The target is a DUF493 domain-containing protein from Chitinophaga.

Target sequence: MSTNANNANTGADPYENFRALLQKNVSFPCQYTFKFIVKVDDQKHDQVLAVFAGTDAQITENNSSQGKYRSFSVVVPVKDEEEVIRYYKEVSKIESVIML

Starting nanobody (VHH) sequence: QVQLVESGGGLVQPGGSLRLSCAASGFDFDFRSFPLMGWFRQAPGQGLEAVAAISLKGDIIYYADSVKGRFTISRDNSKNTLYLQMNSLRAEDTAVYYCAAADPESDDNFGVFAYWGQGTLVTVSS

Predicted complex (target, then binder):
């Protein structure tokens, strides 16, 4: 409690644990596969794809999740975990997209 | 604050079954505030793979193509526990399985999973 006000926003990084997991488990550079789940209304699907426009990304549609949702994969070359996190940060600006 | 602890891993023969559990614990948290939870796995020499995910209400359920029809994800919000029932296991399912939960502070964007367990090893070998 006593340090929360001073440190509440300092050093807080919602990607800290994910960064560590990537560093431990993934060998970079690599072709990284993002998985996303969106509603089938297509606006969110196209918005996610726009994040990867102009890259060497390859998009693969997977099976629908539960009829109202669909999943898809985006495979893109990345040099390090910071590039993975950068893509996650850009997609996170799009409302109602599940990032796996 | 929140800790996720997996259990239920072990050695099993092909065709067998295992049930993984992920117990959430900590103070000053509400399990029902996790909008999305999931299971991930890391096989030797491979990257991290999302295996299954389930929303708080159960209206969003994801399975990797490699496990569909064999694995079932469920959550018991009253016991603060996430489950993965794994049937018809294959050698390719051998991996460390991680439980993960999305940040409750995420809006409709679940963000990356903020909380991760330590993993439980599943070995499928004859």
């Amino acid at each position: 409690m006593s340090t929360n006000a001073n440190n509440a926003n300092t050093g807080a990084d919602p990607y800290e644990n994910f960064r560590a997991l990537l560093q431990k488990n993934v060998s970079f550079p690599c072709q990284y596969t993002f998985k996303f789940i969106v509603k089938v209304d297509d606006q969110k699907h196209d918005q996610v794809l726009a994040v990867f426009a102009g890259t060497d990304a390859q998009i693969t549609e997977n099976n629908s999740s539960q009829g109202k949702y669909r999943s898809f994969s985006v495979v893109v070359p990345v040099k390090d975990e910071e590039e993975v996190i950068r893509y996650y940060k850009e997609v996170s600006k799009i409302e109602s997209v599940i990032m796996l | 604050q929140v800790q996720l602890v997996e259990s239920g891993g072990g050695l099993v023969q092909p065709g067998g079954s295992l049930r993984l559990s992920c117990a959430a614990s900590g103070f000053d948290f509400d399990f029902r505030s996790f909008p999305l939870m999931g299971w991930f796995r890391q096989a030797p020499g491979q990257g991290l793979e999302a295996v299954a995910a389930i929303s708080l209400k159960g209206d969003i359920i994801y399975y990797a193509d490699s496990v569909k029809g064999r694995f079932t994800i469920s959550r018991d919000n009253s016991k603060n526990t996430l489950y993965l029932q794994m049937n018809s296991l294959r050698a390719e399912d051998t991996a460390v399985y991680y439980c993960a939960a999305a940040d409750p502070e995420s809006d409709d964007n679940f963000g990356v999973f903020a909380y991760w367990g330590q993993g439980t090893l599943v070995t499928v070998s004859s």

All structures here are computed rather than measured, so every effect on binding is a prediction too.

## Design 1

What happens when Y62F + F113V changes two aromatic residues of the starting binder?

Computed binding goes down sharply. Binder Y62, in CDR2, originally rests against target K35, I37, S71 and L100, while F113, in CDR3, also meets target L100. The variant cannot be placed reliably on the target, and the cost of losing a hydroxyl cannot be separated from that of losing a ring.

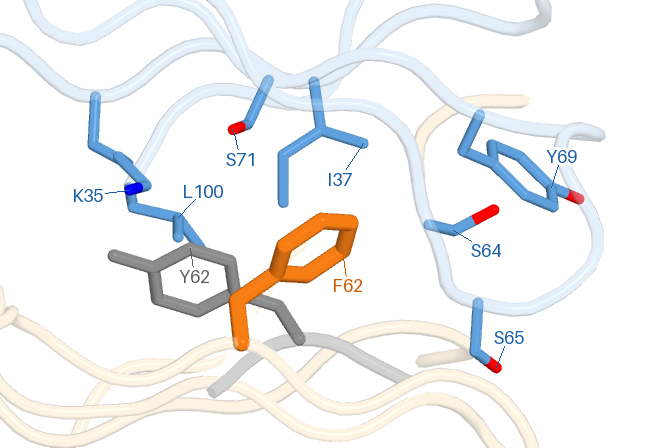
Y62F is shown near target K35, I37, S71 and L100, with the old side chain gray, the new one orange and target residues blue. Here and below, any dashes link polar atoms that lie close in one sampled model; the description keeps to bonds found in a majority of the models.

## Design 2

How does the binder respond to a positive charge in CDR2, introduced by I60R?

It becomes a much poorer predicted binder. Its I60 sits against target I37, Y69 and I98, whereas the arginine variant has no dependable modelled position. A long, charged side chain is probably ill suited to this largely hydrophobic patch.

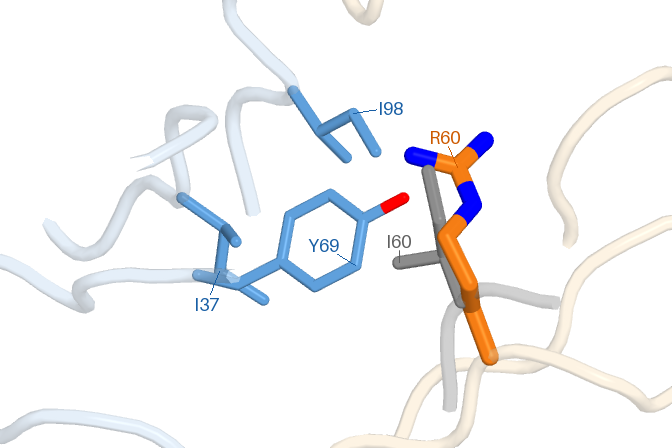
I60R is shown with target I37, Y69 and I98.

## Design 3

What is the effect of L36H + D108Q, in the binder's CDR1 and CDR3?

The predicted effect is strongly negative. Binder L36 only grazes target I98 and L100, and binder D108 lies near the similarly charged target E95. Glutamine should relieve that repulsion, while histidine brings polarity toward nonpolar side chains. With no trustworthy structure for the pair, the cause stays open.

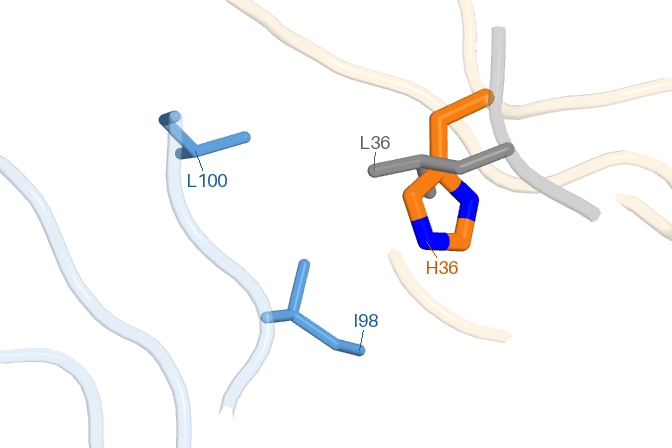
L36H appears beside target I98 and L100.

## Design 4

Does it matter if V112T swaps a methyl group for a hydroxyl in CDR3?

Yes, computed binding goes down. Binder V112 leans on Y15 in a target helix, and the placement of the threonine variant is uncertain. Since the two side chains have nearly the same shape, the result suggests that this position prefers a nonpolar surface.

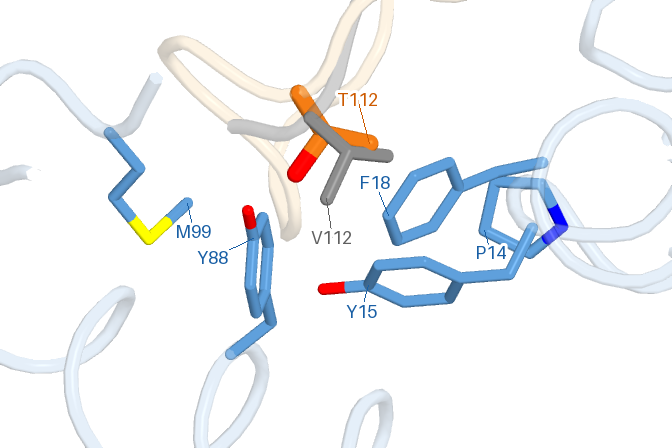
V112T is shown among target P14, Y15, F18, Y88 and M99.

## Design 5

How does the binder fare with L36E + I60W?

It is a poorer predicted binder than the start. Glutamate adds a charge where binder L36 brushes target I98 and L100, and tryptophan adds bulk where binder I60 meets target I37, Y69 and I98. Either could disturb this hydrophobic region, but the modelled complex is too uncertain to show how.

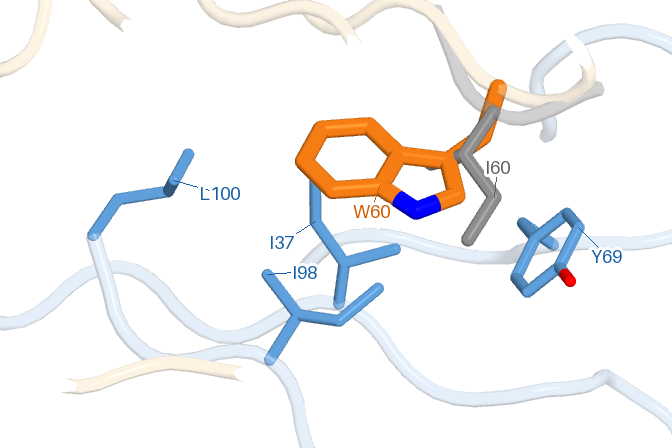
I60W appears with target I37, Y69, I98 and L100.

## Design 6

What follows when D59S + Y62A shortens two CDR2 side chains?

Computed binding falls steeply, and no reliable arrangement emerges. Binder D59 makes only glancing contact with target Q66 and Y69, whereas binder Y62 lies across target K35, I37, S71 and L100. Removing the ring is the likelier cause, although the pair does not isolate it.

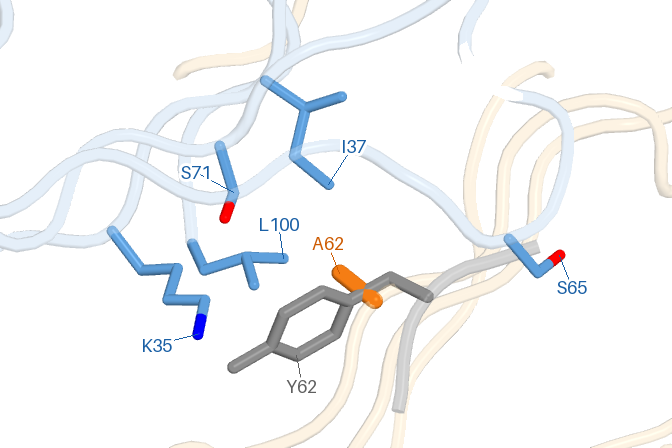
Y62A is shown with target K35, I37, S65, S71 and L100.

## Design 7

What does N109T + F113Y do in CDR3?

It has a large negative predicted effect. Binder N109 hydrogen-bonds to the backbone of target S92, I94 and S96 and touches E95, while binder F113 contacts target L100. Threonine has a shorter reach and tyrosine adds a polar tip, but their new contacts cannot be established. The starting sequence remains the best design so far.

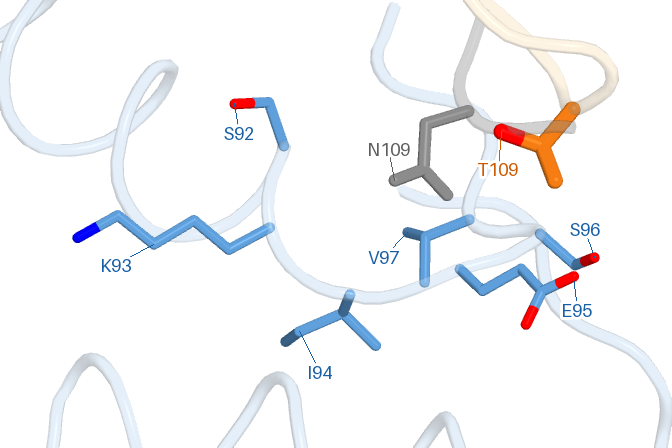
N109T is shown near target S92, I94, E95 and S96, with the variant laid onto the earlier design's pose.

## Design 8

What comes of enlarging two CDR3 side chains with F110Y + A114V?

Computed binding goes up. Binder Y110 rests on target I98, as phenylalanine does. Binder V114 keeps the backbone hydrogen bond to target N17 and adds contact with P14, plausibly because valine offers more nonpolar surface than alanine. Binder W116 also gains contact with target N17. Neither substitution can take sole credit, and both are carried forward in the best design so far.

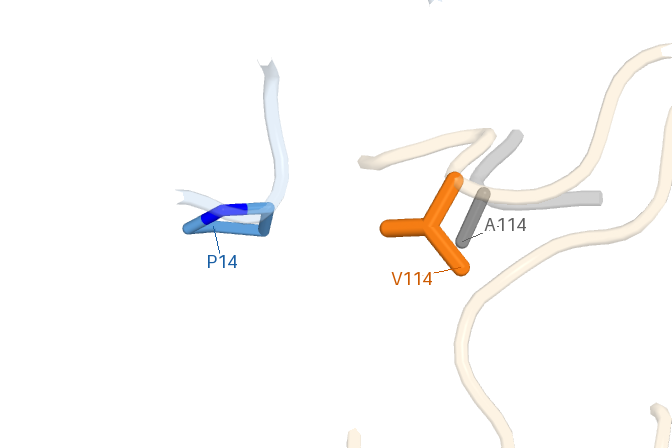
A114V appears beside target P14.

## Design 9

What happens when Y110V replaces the binder's new tyrosine with a small, branched side chain?

The predicted effect is negative. The ring's contact with target I98 gives way to faint contact with target S92 and M99, suggesting that valine is too short. Binder V112 and V114 also lose touch with target P14. Binder D108 moves away from the like charge of target E95, apparently without making up the difference.

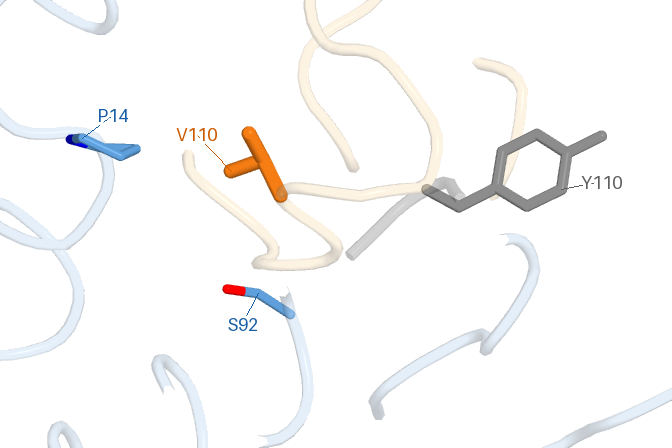
Y110V is shown with target P14 and S92, with the old binder laid onto the new pose.

## Design 10

How does N109I, a polar-to-hydrophobic substitution in CDR3, affect the binder?

The result is a much better predicted binder. Asparagine hydrogen-bonds to the backbone of target I94 and S96 and touches E95, whereas isoleucine settles against target I98. The binder shifts: its framework E49 forms a salt bridge with target K35, its L48 reaches target Y32, and its Y110 meets target S96. Its D108 also leaves the vicinity of target E95.

Hydrophobic burial and the new seating seem to outweigh the lost hydrogen bonds. N109I joins F110Y + A114V in the best design so far.

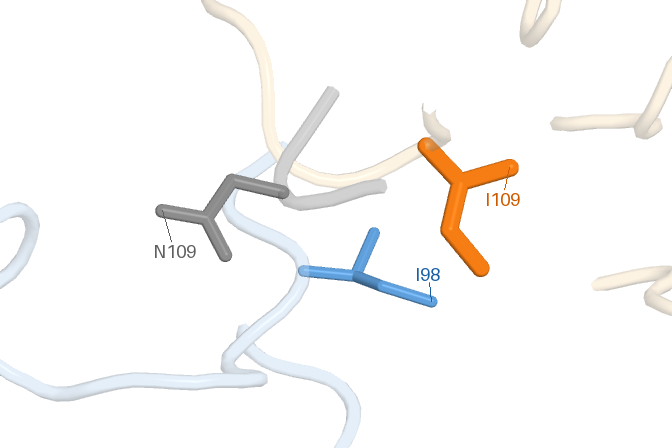
N109I appears beside target I98, with the old binder superimposed on the new pose.

## Design 11

What if I109F makes that same binder position aromatic?

Computed binding drops markedly. Phenylalanine still touches target I98, but the binder shifts, losing the contacts of its E49 and A50 with target K35 and of its A53 with target L100. The larger ring probably fits only at the expense of these other interactions.

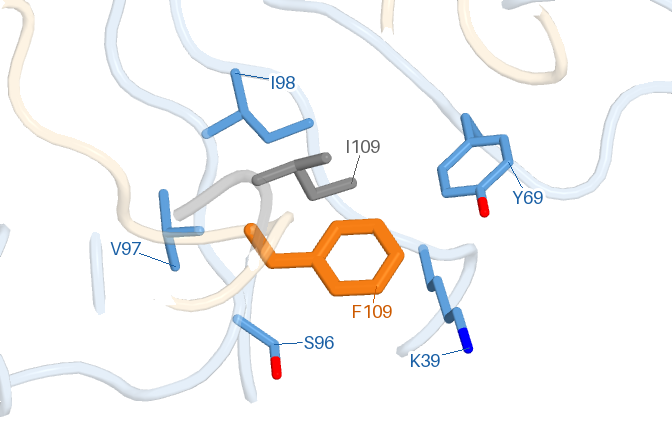
I109F is shown with target K39, Y69, S96, V97 and I98, with the old binder laid onto the new pose.

## Design 12

How does F113L, which trades a CDR3 ring for an aliphatic side chain, turn out?

The variant is a poorer predicted binder. Leucine preserves the contact with target L100, yet the salt bridge from binder E49 to target K35 disappears. Phenylalanine's broad face may help seat the binder in a way that hydrophobicity alone does not.

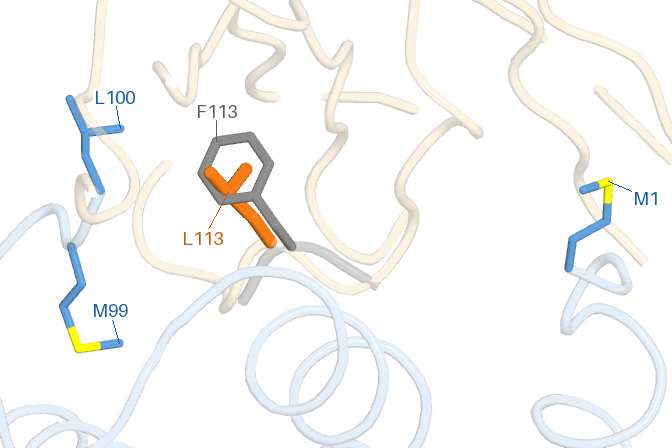
F113L appears with target M1, M99 and L100.

## Design 13

What do two conservative binder substitutions, I60L + Y110F, do together?

Their predicted effect is strongly negative. Binder residue 60 stays on target Y69 but exchanges I98 for I37, while binder F110 retains tyrosine's contacts with target S96, V97 and I98. Binder E49 and A50 both lose target K35, and binder A53 loses target L100. Small changes appear to spread across the interface, though this design cannot apportion the loss between them.

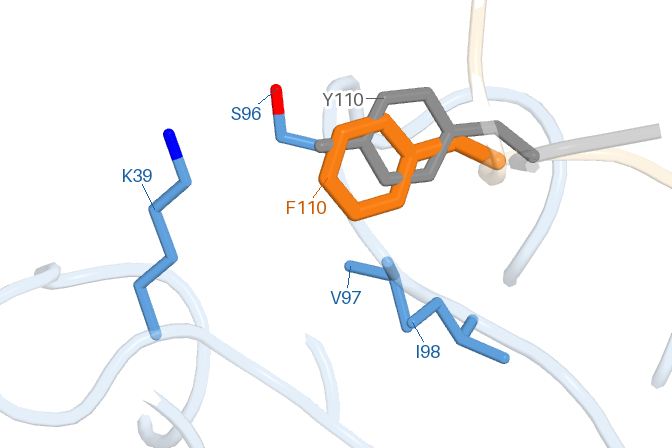
Y110F is shown with target K39, S96, V97 and I98.

## Design 14

How does the binder do with isoleucine in place of its CDR3 tyrosine, Y110I?

Computed binding goes down a long way. Tyrosine spans target S96, V97 and I98, but isoleucine merely skims V97, and binder E49 loses its salt bridge to target K35. Like valine, it seems unable to cover the stretch that a flat ring does.

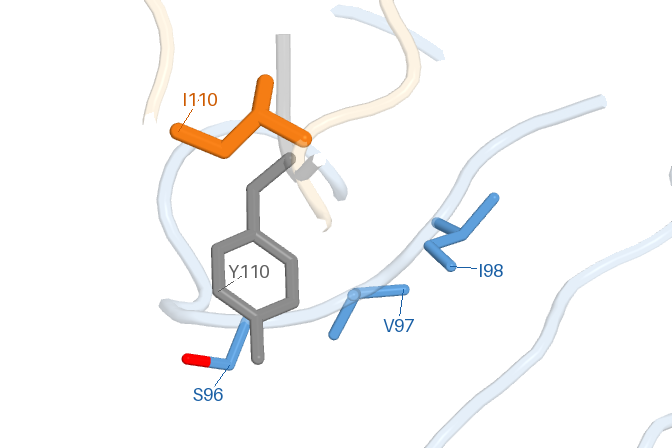
Y110I appears alongside target S96, V97 and I98.

## Design 15

What does Y110F do to the binder on its own?

It makes a much poorer predicted binder. Without the hydroxyl, the ring keeps target I98 but loses S96 and V97. This isolates a preference for tyrosine in the best design so far. The hydroxyl may help position the ring, although no specific hydrogen bond is evident to explain so large an effect.

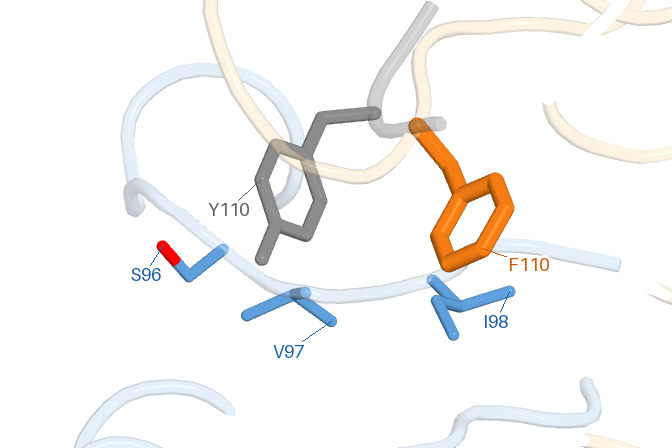
Y110F is shown beside target S96, V97 and I98.

## Design 16

What is the result of placing proline in CDR3 with F113P?

The predicted effect is negative and large. Binder residue 113 gives up target L100 and only brushes M99. Binder V112 gains contact with target Y88, but the salt bridge between binder E49 and target K35 breaks. Proline both removes the ring and restricts the backbone, which may explain why it costs more than leucine.

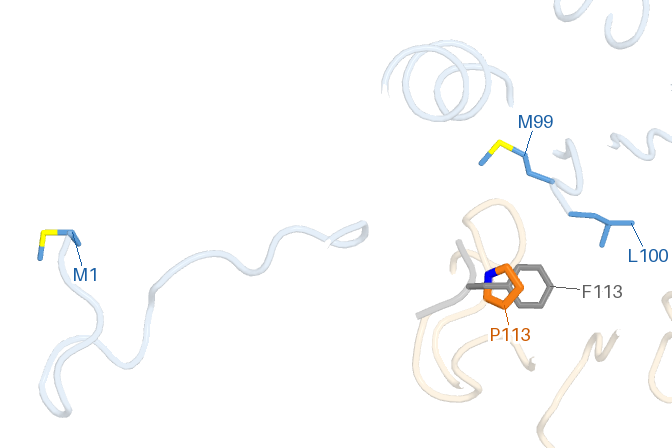
F113P is shown with target M1, M99 and L100.

## Design 17

How do the neighbouring CDR3 substitutions I109W + Y110H play out?

Computed binding declines sharply. Binder W109 reaches beyond target I98 to I37, V38, K39, Y69 and S96, and forms a backbone-to-backbone hydrogen bond with V97. Binder H110 leaves tyrosine's site to touch target E95 and hydrogen-bond to the I94 backbone.

Meanwhile the binder shifts, separating its E49 from target K35 and its A53 from target L100. Added local contacts apparently fail to compensate, though neither substitution is isolated.

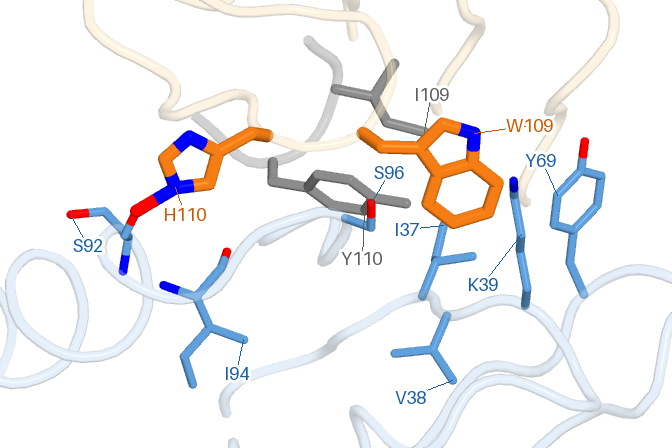
I109W + Y110H is shown with target I37, V38, K39, Y69, I94 and S96, with the old binder laid onto the new pose.

## Design 18

What happens when V112P puts proline at binder position 112?

The predicted effect is positive. Proline lies against target P14 and Y15 just as valine does, so the contacts do not explain the gain. Unlike threonine it keeps the surface nonpolar, and it may also hold CDR3 in a suitable shape. V112P becomes part of the best design so far.

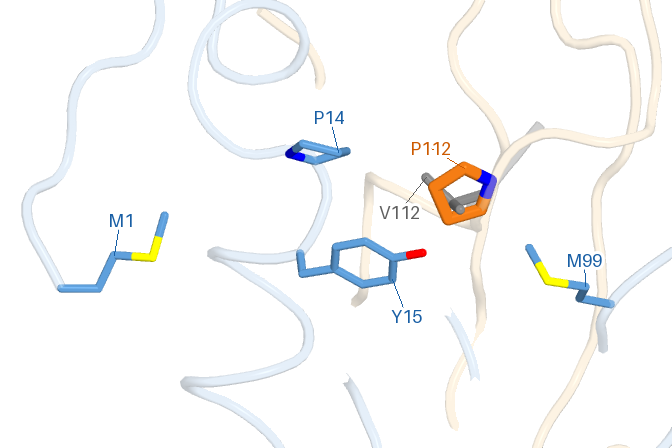
V112P appears with target M1, P14, Y15 and M99.

## Design 19

How does the binder respond to the long, charged side chain introduced by Y110R?

It is a far poorer predicted binder. Tyrosine's packing along target S96, V97 and I98 is replaced by hydrogen bonds to the backbone of target S92 and I94, plus a backbone-to-backbone bond with M99. Binder L48 also loses target L22. The new bonds probably do not repay the loss of the ring and the cost of fixing a flexible, well-hydrated side chain in place.

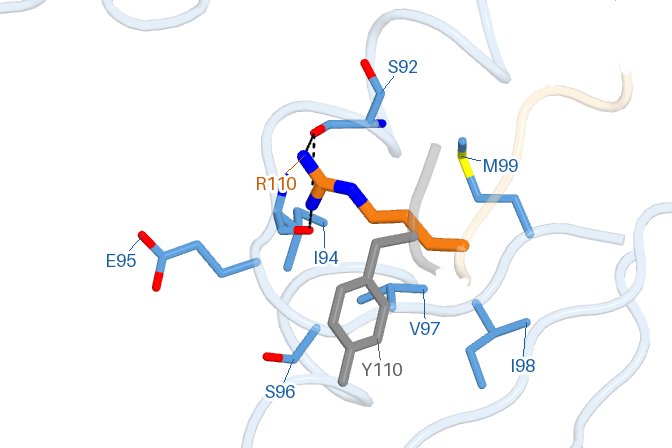
Y110R is shown with target S92, I94, S96, V97, I98 and M99.

## What the predictions favor

The best design overall carries N109I + F110Y + V112P + A114V. It is a much better predicted binder than the start, and its interface is modelled with confidence.

Final sequence: QVQLVESGGGLVQPGGSLRLSCAASGFDFDFRSFPLMGWFRQAPGQGLEAVAAISLKGDIIYYADSVKGRFTISRDNSKNTLYLQMNSLRAEDTAVYYCAAADPESDDIYGPFVYWGQGTLVTVSS

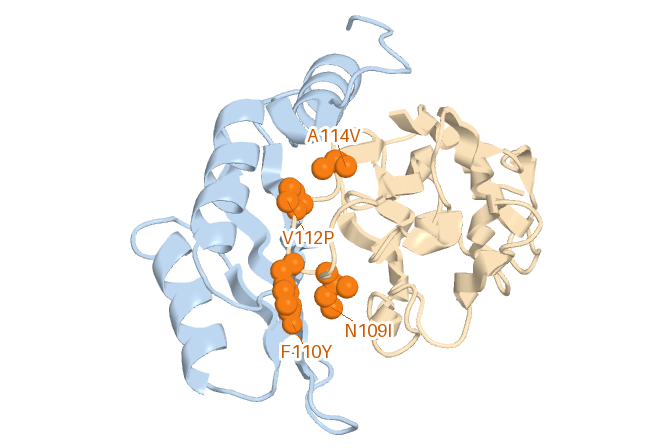
The whole final complex shows the target in pale blue and the binder in pale orange, with side chains that differ from the start as orange spheres.

The predictions favor closely fitted hydrophobic cover for target I98 and L100. Around I98, that means isoleucine at binder positions 60 and 109, and tyrosine at 110, which extends along target S96 and V97. Around target L100, it means phenylalanine at binder position 113, accompanied by F40, A50, A53 and Y62.

On the target's helical side, they favor compact nonpolar residues: proline at binder position 112 against target P14 and Y15, and possibly valine at 114, which is tested only in a pair. Binder L48 and W116 cover target F18 and L21. Target K35 takes a hydrogen bond from binder Y62 and a salt bridge from binder E49. That bridge vanishes in many poorer predicted binders, although its own contribution is untested.

The predictions argue against arginine at binder position 60, threonine at 112, a bulky ring at 109, and removing the ring at 113 or the tyrosine at 110. They favor preserving this snug packing over adding hydrogen bonds or bulk that displaces it.